The target is a winged helix-turn-helix domain-containing protein from Cryobacterium, possibly represented here by a single domain. Its binding site spans helical surface and neighbouring strands and loops, and the binder is an antibody Fv.

Target sequence: MFSLAGAQTTLPPSSLTLLRVLLAAGGTVTSRASLTATLPEMQDDHAVDVAISRLRQALPEPGLVATVIKRGYRIDV

Starting Fv: VH: QVQLLESGAELARPGASVKLSCKASGYTFTNSEIQWVRQRPGQGLEWIGAIFTGVGSARYSQKFKGKATLTADTSSSTASMQLSSLASEDSAVYYCARGDDEDDYWGQGTSVTVSS VL: DIQMTQSPSSLSASLGGKVTITCKANQDISKSLAWYQHKPGKGPRLLIYYADYLDSGISSRFSGSGSGRDYSFSISNLEPEDAATYYCLQAYGKAWTFGGGTKLEIK

Computed backbone of the complex, before any changes:
């Protein structure tokens, strides 16, 4: 369980792990290649995109995870 | 073979509503977002909004809040934009685009003409 | 919404020449900026992403640079096919924003 923007939510373990990686980047872009290298369950770019879609689905504010065109993803802080 | 196929041209009267569609194929529809852009005659490109197709959550430019409504139907891999309370300034070509892929994919554009 | 100021609104240049177009954001957009080419009767075409990355299949005559609020786009060795309208797009905010466009004519 964690709190975001004053709301509490429970994330699946894999989504929580992904969110923590993005938060650790402090709003800078994390590439799909960096995610596959850091998170072994993400075997390719498609698996990253699936995981991002699942994370957005679980978040109270899906726009918190922003797409950086052709570079990867970041937290919109 | 990513394709975004937009619906056909629309002719509408002021005050009416129209619904434009964008059918996606060649990729997993729920893994990306669909952007909507318009160009009025003689004007530049305007970003309208985007939808996270896997969630159904949309975001809009401030100008198009209340004008445009974005939806997605995952069973048919179709994103839609409803334009309400049409006025002459809404006459434009409307594009859908996939905004987070390795290749630049745009629909062919849908012309909307609002005339009295 | 983040505002983008693109300059100039139009320009004319000779074959083989070089042109530079600028975009300025009203806040830091952390290089989340793309450049598009748009020709009448065609959909927009991505040229540059993340301020300075050349998209696949795009000529190296196109280049981009910048950070923070200030971004530049250049075309060298101008060819007749470069006549088009060019747009920057900020993709940092929740709402994205195109610059006003620059119409390039080749004389």
């Amino acid at each position: 369980m964690f709190s975001l923007a004053g709301a509490q939510t429970t994330l699946p373990p894999s989504s929580l792990t992904l969110l923590r990686v993005l938060l650790a980047a402090g709003g800078t872009v994390t590439s799909r290649a960096s995610l596959t290298a850091t998170l072994p369950e993400m075997q390719d770019d498609h698996a990253v995109d699936v995981a991002i879609s699942r994370l957005r689905q679980a978040l109270p504010e899906p726009g918190l995870v922003a797409t950086v065109i052709k570079r990867g993803y970041r937290i919109d802080v | 073979q990513v394709q975004l196929l937009e619906s056909g041209a629309e002719l509408a009267r002021p005050g009416a509503s129209v619904k434009l569609s964008c059918k996606a194929s060649g990729y997993t529809f729920t893994n990306s977002e669909i952007q909507w852009v318009r160009q009025r005659p003689g004007q530049g490109l305007e970003w309208i909004g985007a939808i996270f197709t896997g969630v159904g959550s949309a975001r809009y430019s401030q100008k198009f809040k209340g004008k445009a409504t974005l939806t997605a139907d995952t069973s048919s891999s179709t994103a839609s934009m409803q334009l309400s309370s049409l006025a002459s300034e809404d006459s434009a070509v409307y594009y859908c685009a996939r905004g987070d892929d390795e290749d630049d994919y745009w629909g062919q554009g849908t012309s909307v003409t609002v005339s009295s | 919404d983040i505002q983008m100021t693109q300059s100039p609104s139009s320009l004319s240049a000779s074959l083989g020449g070089k042109v530079t177009i600028t975009c300025k954001a009203n806040q830091d957009i952390s290089k989340s900026l793309a450049w598009y080419q748009h020709k009448p009767g065609k959909g927009p075409r991505l040229l540059i992403y993340y301020a300075d990355y050349l998209d696949s299949g795009i000529s190296s005559r196109f280049s981009g640079s910048g950070s923070g609020r200030d971004y530049s786009f250049s075309i060298s060795n101008l060819e007749p096919e470069d006549a088009a309208t060019y747009y920057c797009l900020q993709a940092y905010g929740k709402a994205w924003t195109f610059g006003g466009g620059t119409k390039l004519e080749i004389k």

Numbering is sequential along each chain and follows no antibody scheme. All structures and binding outcomes are computational estimates, and none has been measured. Each mutant is compared with the parent sequence, meaning the best design up to that point.

## Mutant 1: light-chain Tyr53Asp

Versus the parent sequence, the Tyr53Asp variant is predicted to be the stronger binder. In CDR-L2, the tyrosine lies against target Arg71, which the aspartate only grazes, although its negative charge may suit that basic neighbour. Heavy-chain Glu33 gains a salt bridge to target Arg56, while heavy-chain Thr30 loses a backbone hydrogen bond to target Ser53 and light-chain Tyr49 leaves Arg71. The edit is carried forward.

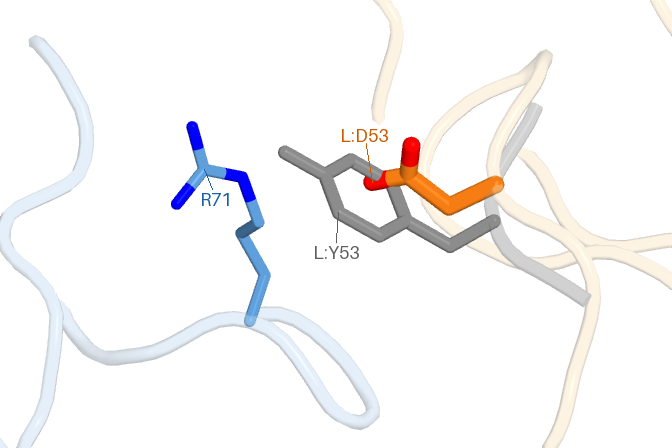
Light-chain Tyr53Asp beside target Arg71, with the old side chain gray, the new one orange and target residues blue. The close-ups each come from a single predicted structure, whose polar contacts are dashed; a bond that most other predictions lack is treated as absent in the text.

## Mutant 2: heavy-chain Gly54Leu

Gly54Leu is predicted to be detrimental to binding. The CDR-H2 glycine makes only glancing contact with target Ser53, and the leucine mutant cannot be placed reliably on the target. The loop may need glycine's small size or backbone freedom, so glycine stays.

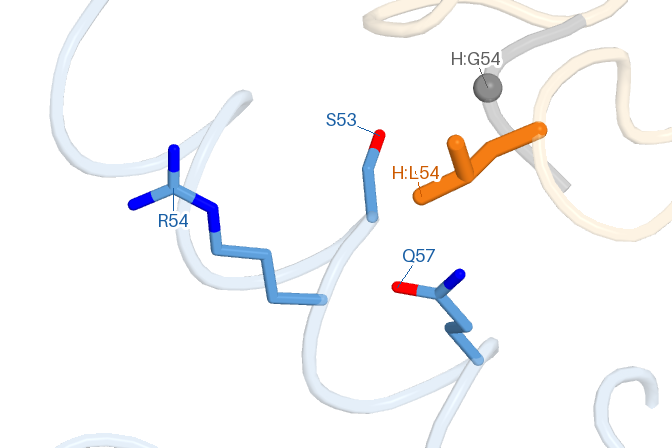
Heavy-chain Gly54Leu with target Ser53, Arg54 and Gln57.

## Mutant 3: light-chain Ser32Tyr

Predicted affinity decreases following Ser32Tyr. The CDR-L1 serine just reaches target Val68, whereas tyrosine packs against both Val68 and Arg74. Other contacts appear too, but the heavy chain loses the Glu33 salt bridge to target Arg56, Ser57 packing on target Pro62, and a backbone hydrogen bond from Asp100 to target Lys70. The ring may gain its contacts by shifting the whole Fv, and it is not retained.

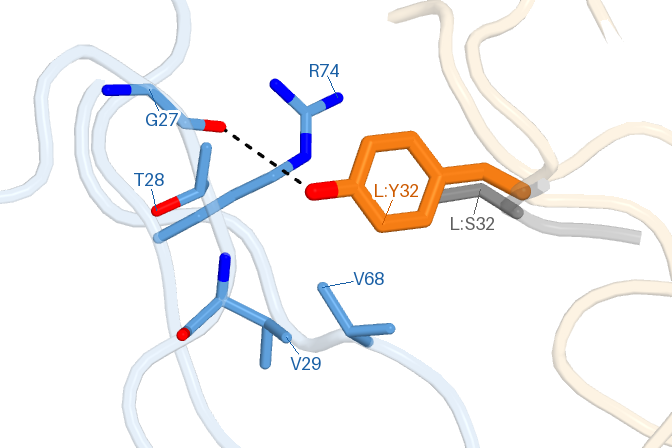
Light-chain Ser32Tyr with target Val29, Val68, Arg74 and nearby residues.

## Mutant 4: heavy-chain Phe52Tyr

Per the model, Phe52Tyr probably leaves recognition of the target intact. Either ring at this CDR-H2 position rests on target Arg56, Pro62 and Gly63, although heavy-chain Ser57 loses contact with Pro62 in the mutant. The hydroxyl appears to add nothing, and phenylalanine remains.

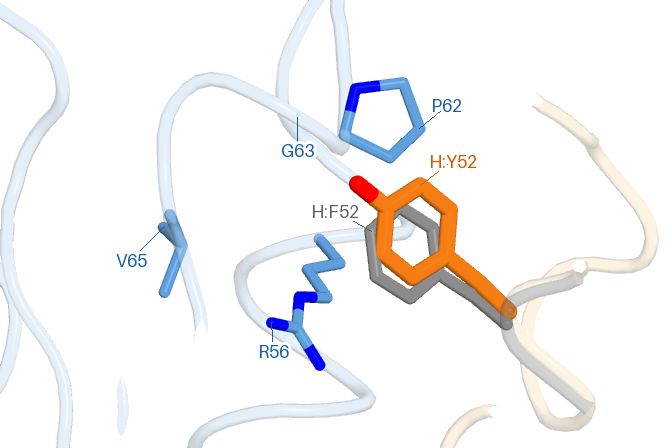
Heavy-chain Phe52Tyr with target Arg56, Pro62, Gly63 and Val65.

## Mutant 5: heavy-chain Asp100Ser

The Asp100Ser variant is predicted to bind more strongly than the parent sequence. Both residues make the same backbone-to-backbone hydrogen bond from CDR-H3 to target Lys70. Heavy-chain Asn31 gains packing on target Val50, while heavy-chain Ser57 loses it on target Pro62. These small shifts do not clearly explain the gain, but removing an unpaired charge from a very acidic loop may help. Serine joins the parent sequence.

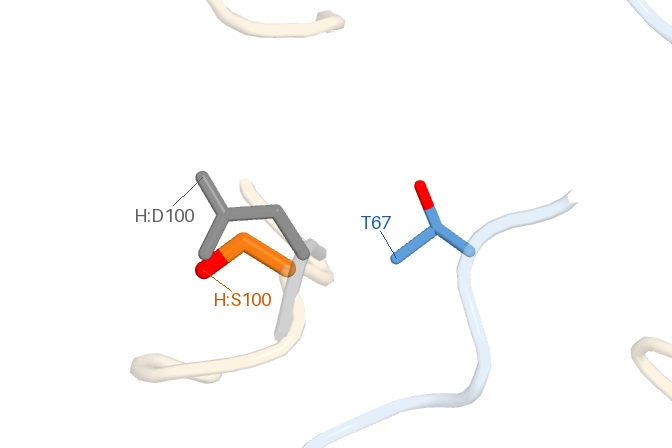
Heavy-chain Asp100Ser with target Thr67.

## Mutant 6: heavy-chain Asp103Glu

Applied to this binder, Asp103Glu is predicted to harm binding. Both CDR-H3 side chains only brush target Lys70, so the extra length yields no salt bridge. Heavy-chain Asn31 loses target Val50, and heavy-chain Glu33 loses its salt bridge to target Arg56, suggesting an indirect effect on how the Fv sits. Aspartate is kept.

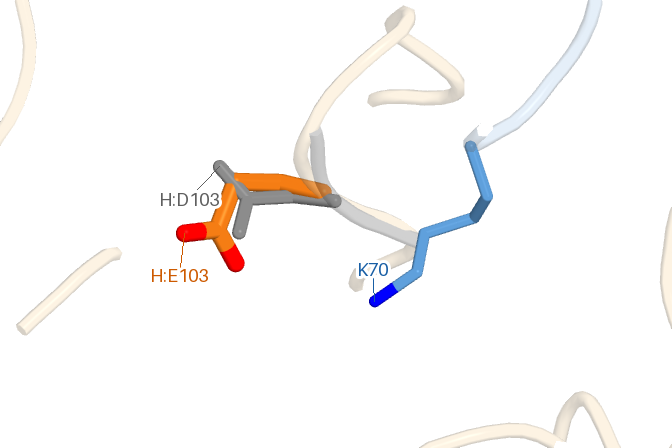
Heavy-chain Asp103Glu with target Lys70.

## Mutant 7: light-chain Tyr92Gln

Relative to the parent sequence, modelled affinity falls with Tyr92Gln. The backbone hydrogen bond from this CDR-L3 position to target Arg74 survives, but packing on that arginine disappears, as does the contact of light-chain Ala91 with target Ile69. A flat ring probably supports the arginine better than a flexible amide does, and tyrosine stays.

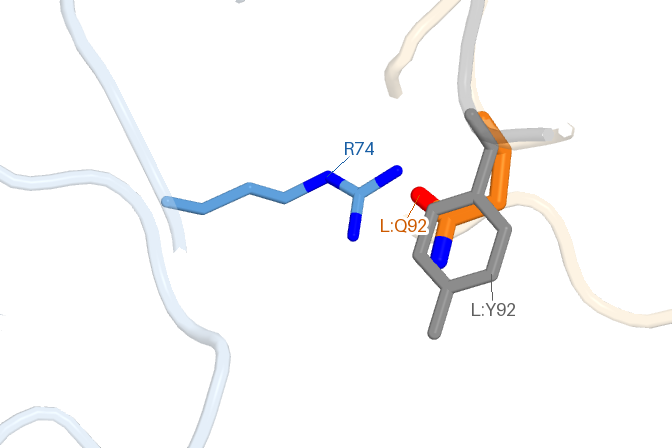
Light-chain Tyr92Gln with target Arg74.

## Mutant 8: light-chain Ser32Trp

The model suggests that Ser32Trp severely impairs recognition. Serine lightly touches target Val68, but with tryptophan no dependable binding arrangement emerges. Together with the tyrosine mutant, this suggests that the position has little room for aromatic bulk. Serine remains.

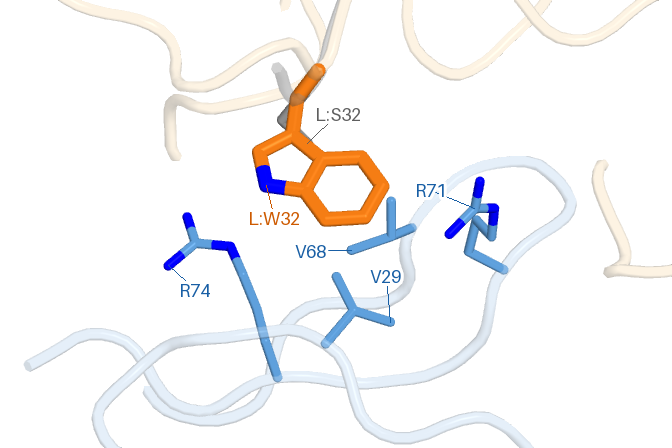
Light-chain Ser32Trp with target Val29, Val68, Arg71 and Arg74.

## Mutant 9: heavy-chain Asp101Lys

Against the parent sequence, Asp101Lys is expected to give the weaker binder. The CDR-H3 aspartate forms a salt bridge with target Arg32, packs on Gly72 and Tyr73, and hydrogen-bonds to Tyr73. Lysine instead packs and pairs with target Asp49, while heavy-chain Glu102 gains a backbone hydrogen bond to target Lys70. The new ion pair apparently cannot replace the aspartate's network, and the edit is dropped.

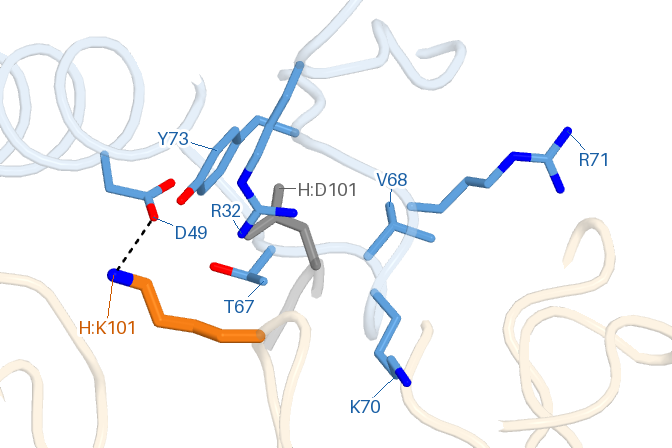
Heavy-chain Asp101Lys with target Arg32, Asp49, Tyr73 and nearby residues.

## Mutant 10: heavy-chain Val55His

Val55His is expected to be unfavorable for binding. In CDR-H2, valine packs on target Arg56 and Gln57, whereas histidine keeps Gln57 but trades Arg56 for Pro62. Heavy-chain Thr30 regains its backbone hydrogen bond to target Ser53. A compact nonpolar group may fit the aliphatic stem of Arg56 better than a polar ring, and valine is retained.

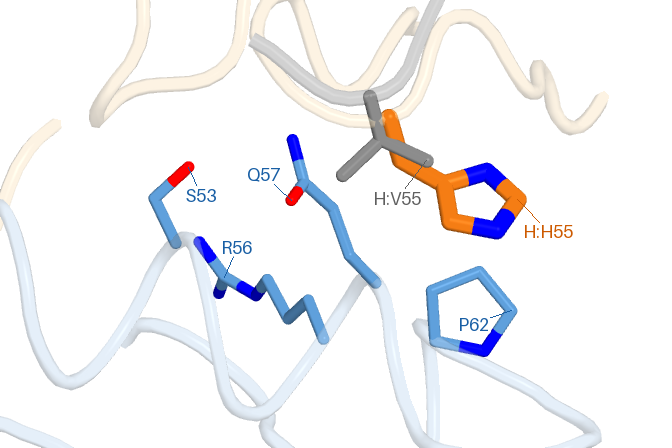
Heavy-chain Val55His with target Ser53, Arg56, Gln57 and Pro62.

## Mutant 11: light-chain Tyr49Asp

Predicted affinity drops sharply following Tyr49Asp. This framework tyrosine lies against target Lys70, and the aspartate mutant gives no trustworthy model of the complex. Although an acid might seem a natural partner for lysine, the ring's broad surface may matter more. Tyrosine is kept.

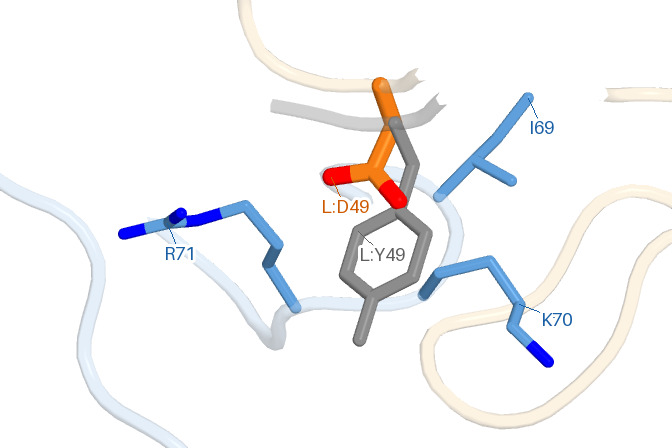
Light-chain Tyr49Asp with target Ile69, Lys70 and Arg71.

## Mutant 12: heavy-chain Gly99Val

Per the model, Gly99Val probably enhances recognition greatly. The CDR-H3 glycine scarcely reaches target Thr67 and Ile69, whereas valine packs against Ile69. Heavy-chain Asn31 also gains a hydrogen bond to target Ser53. Valine plausibly fills a gap beside the hydrophobic isoleucine and may stiffen the loop. The edit is carried forward.

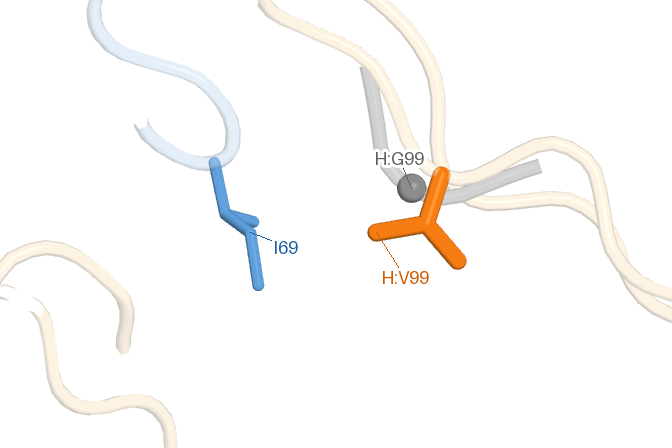
Heavy-chain Gly99Val with target Ile69.

## Mutant 13: heavy-chain Asn31Tyr

The Asn31Tyr variant is predicted to bind about as well as the parent sequence. In CDR-H1, asparagine packs on target Asp49, Val50 and Ser53 and hydrogen-bonds to Ser53. Tyrosine keeps Asp49 and Val50 but exchanges Ser53 for His46, and heavy-chain Glu102 no longer sits close to the like-charged target Asp45. Gains and losses seem to cancel, so asparagine stays.

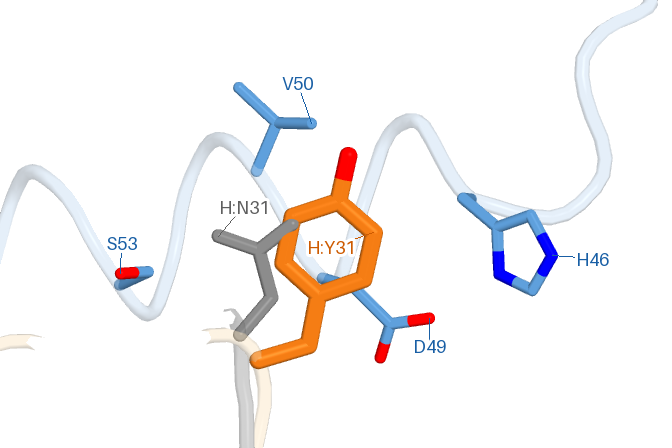
Heavy-chain Asn31Tyr with target His46, Asp49, Val50 and Ser53.

## Mutant 14: light-chain Tyr49Arg

Tyr49Arg is predicted to be highly detrimental to binding. Arginine preserves the packing on target Lys70 and adds a hydrogen bond to its backbone, and light-chain Asp55 gains packing on the same lysine. These contacts do not explain the loss. Repulsion from target Lys70 and Arg71 may contribute, but aspartate also fares badly, pointing to a need for the uncharged ring. Tyrosine remains.

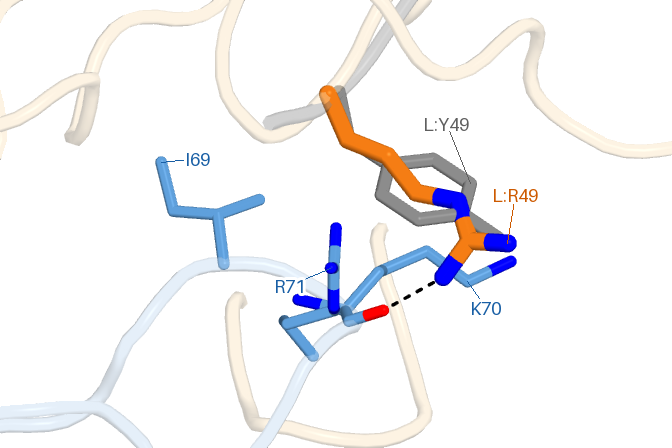
Light-chain Tyr49Arg with target Ile69, Lys70 and Arg71.

## Mutant 15: heavy-chain Phe52Tyr

Modelled affinity is maintained when Phe52Tyr is applied to the parent sequence, which now includes heavy-chain Val99 and Ser100. Tyrosine keeps phenylalanine's packing on target Arg56 and Pro62 but loses Gly63. The hydroxyl again brings no evident benefit and is not adopted.

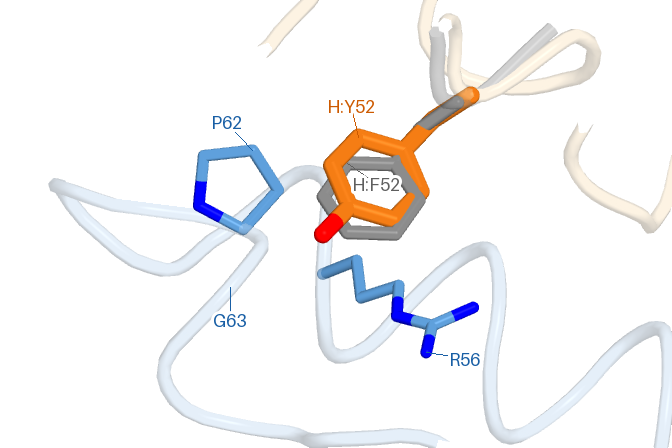
Heavy-chain Phe52Tyr with target Arg56, Pro62 and Gly63.

## Resulting design and target preferences

The best design combines light-chain Tyr53Asp with heavy-chain Asp100Ser and Gly99Val. It is predicted to bind far better than the starting Fv, and its interface is modelled with confidence.

Final Fv: VH: QVQLLESGAELARPGASVKLSCKASGYTFTNSEIQWVRQRPGQGLEWIGAIFTGVGSARYSQKFKGKATLTADTSSSTASMQLSSLASEDSAVYYCARVSDEDDYWGQGTSVTVSS VL: DIQMTQSPSSLSASLGGKVTITCKANQDISKSLAWYQHKPGKGPRLLIYYADDLDSGISSRFSGSGSGRDYSFSISNLEPEDAATYYCLQAYGKAWTFGGGTKLEIK

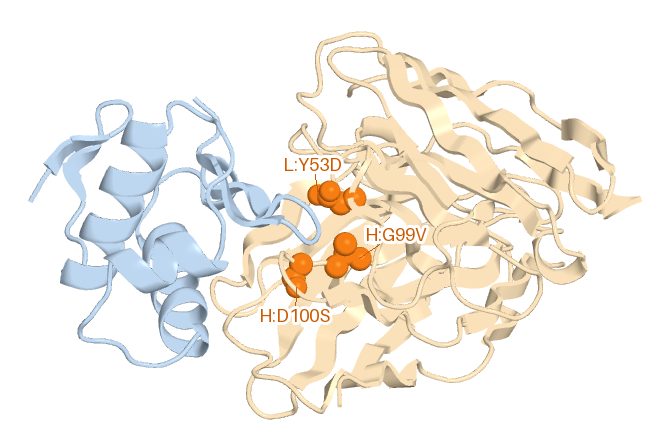
The final complex, with the target pale blue, the binder pale orange and side chains that differ from the start as orange spheres.

The predictions favor nonpolar packing around target Ile69, supplied by heavy-chain Val99 with light-chain Ala91 and Trp96. They also favor aromatic rings against basic target side chains: light-chain Tyr49 on Lys70, light-chain Tyr92 on Arg74, and heavy-chain Phe52, or equally tyrosine, on Arg56 beside the compact Val55.

Acids suit particular positions. In the final model, heavy-chain Asp101 and Glu102 pair with target Arg32 despite nearby target acids, light-chain Asp55 pairs with Lys70, and light-chain Asp53 now forms a salt bridge with Arg71. Heavy-chain position 100 contacts the target through its backbone and is predicted to do better with serine, while position 31 accepts asparagine or tyrosine.

The predictions disfavor added bulk at light-chain 32 and heavy-chain 54, either charge at light-chain 49, charge reversal at heavy-chain 101 and a longer acid at heavy-chain 103. Against this target, a new contact is not expected to help if it displaces better ones.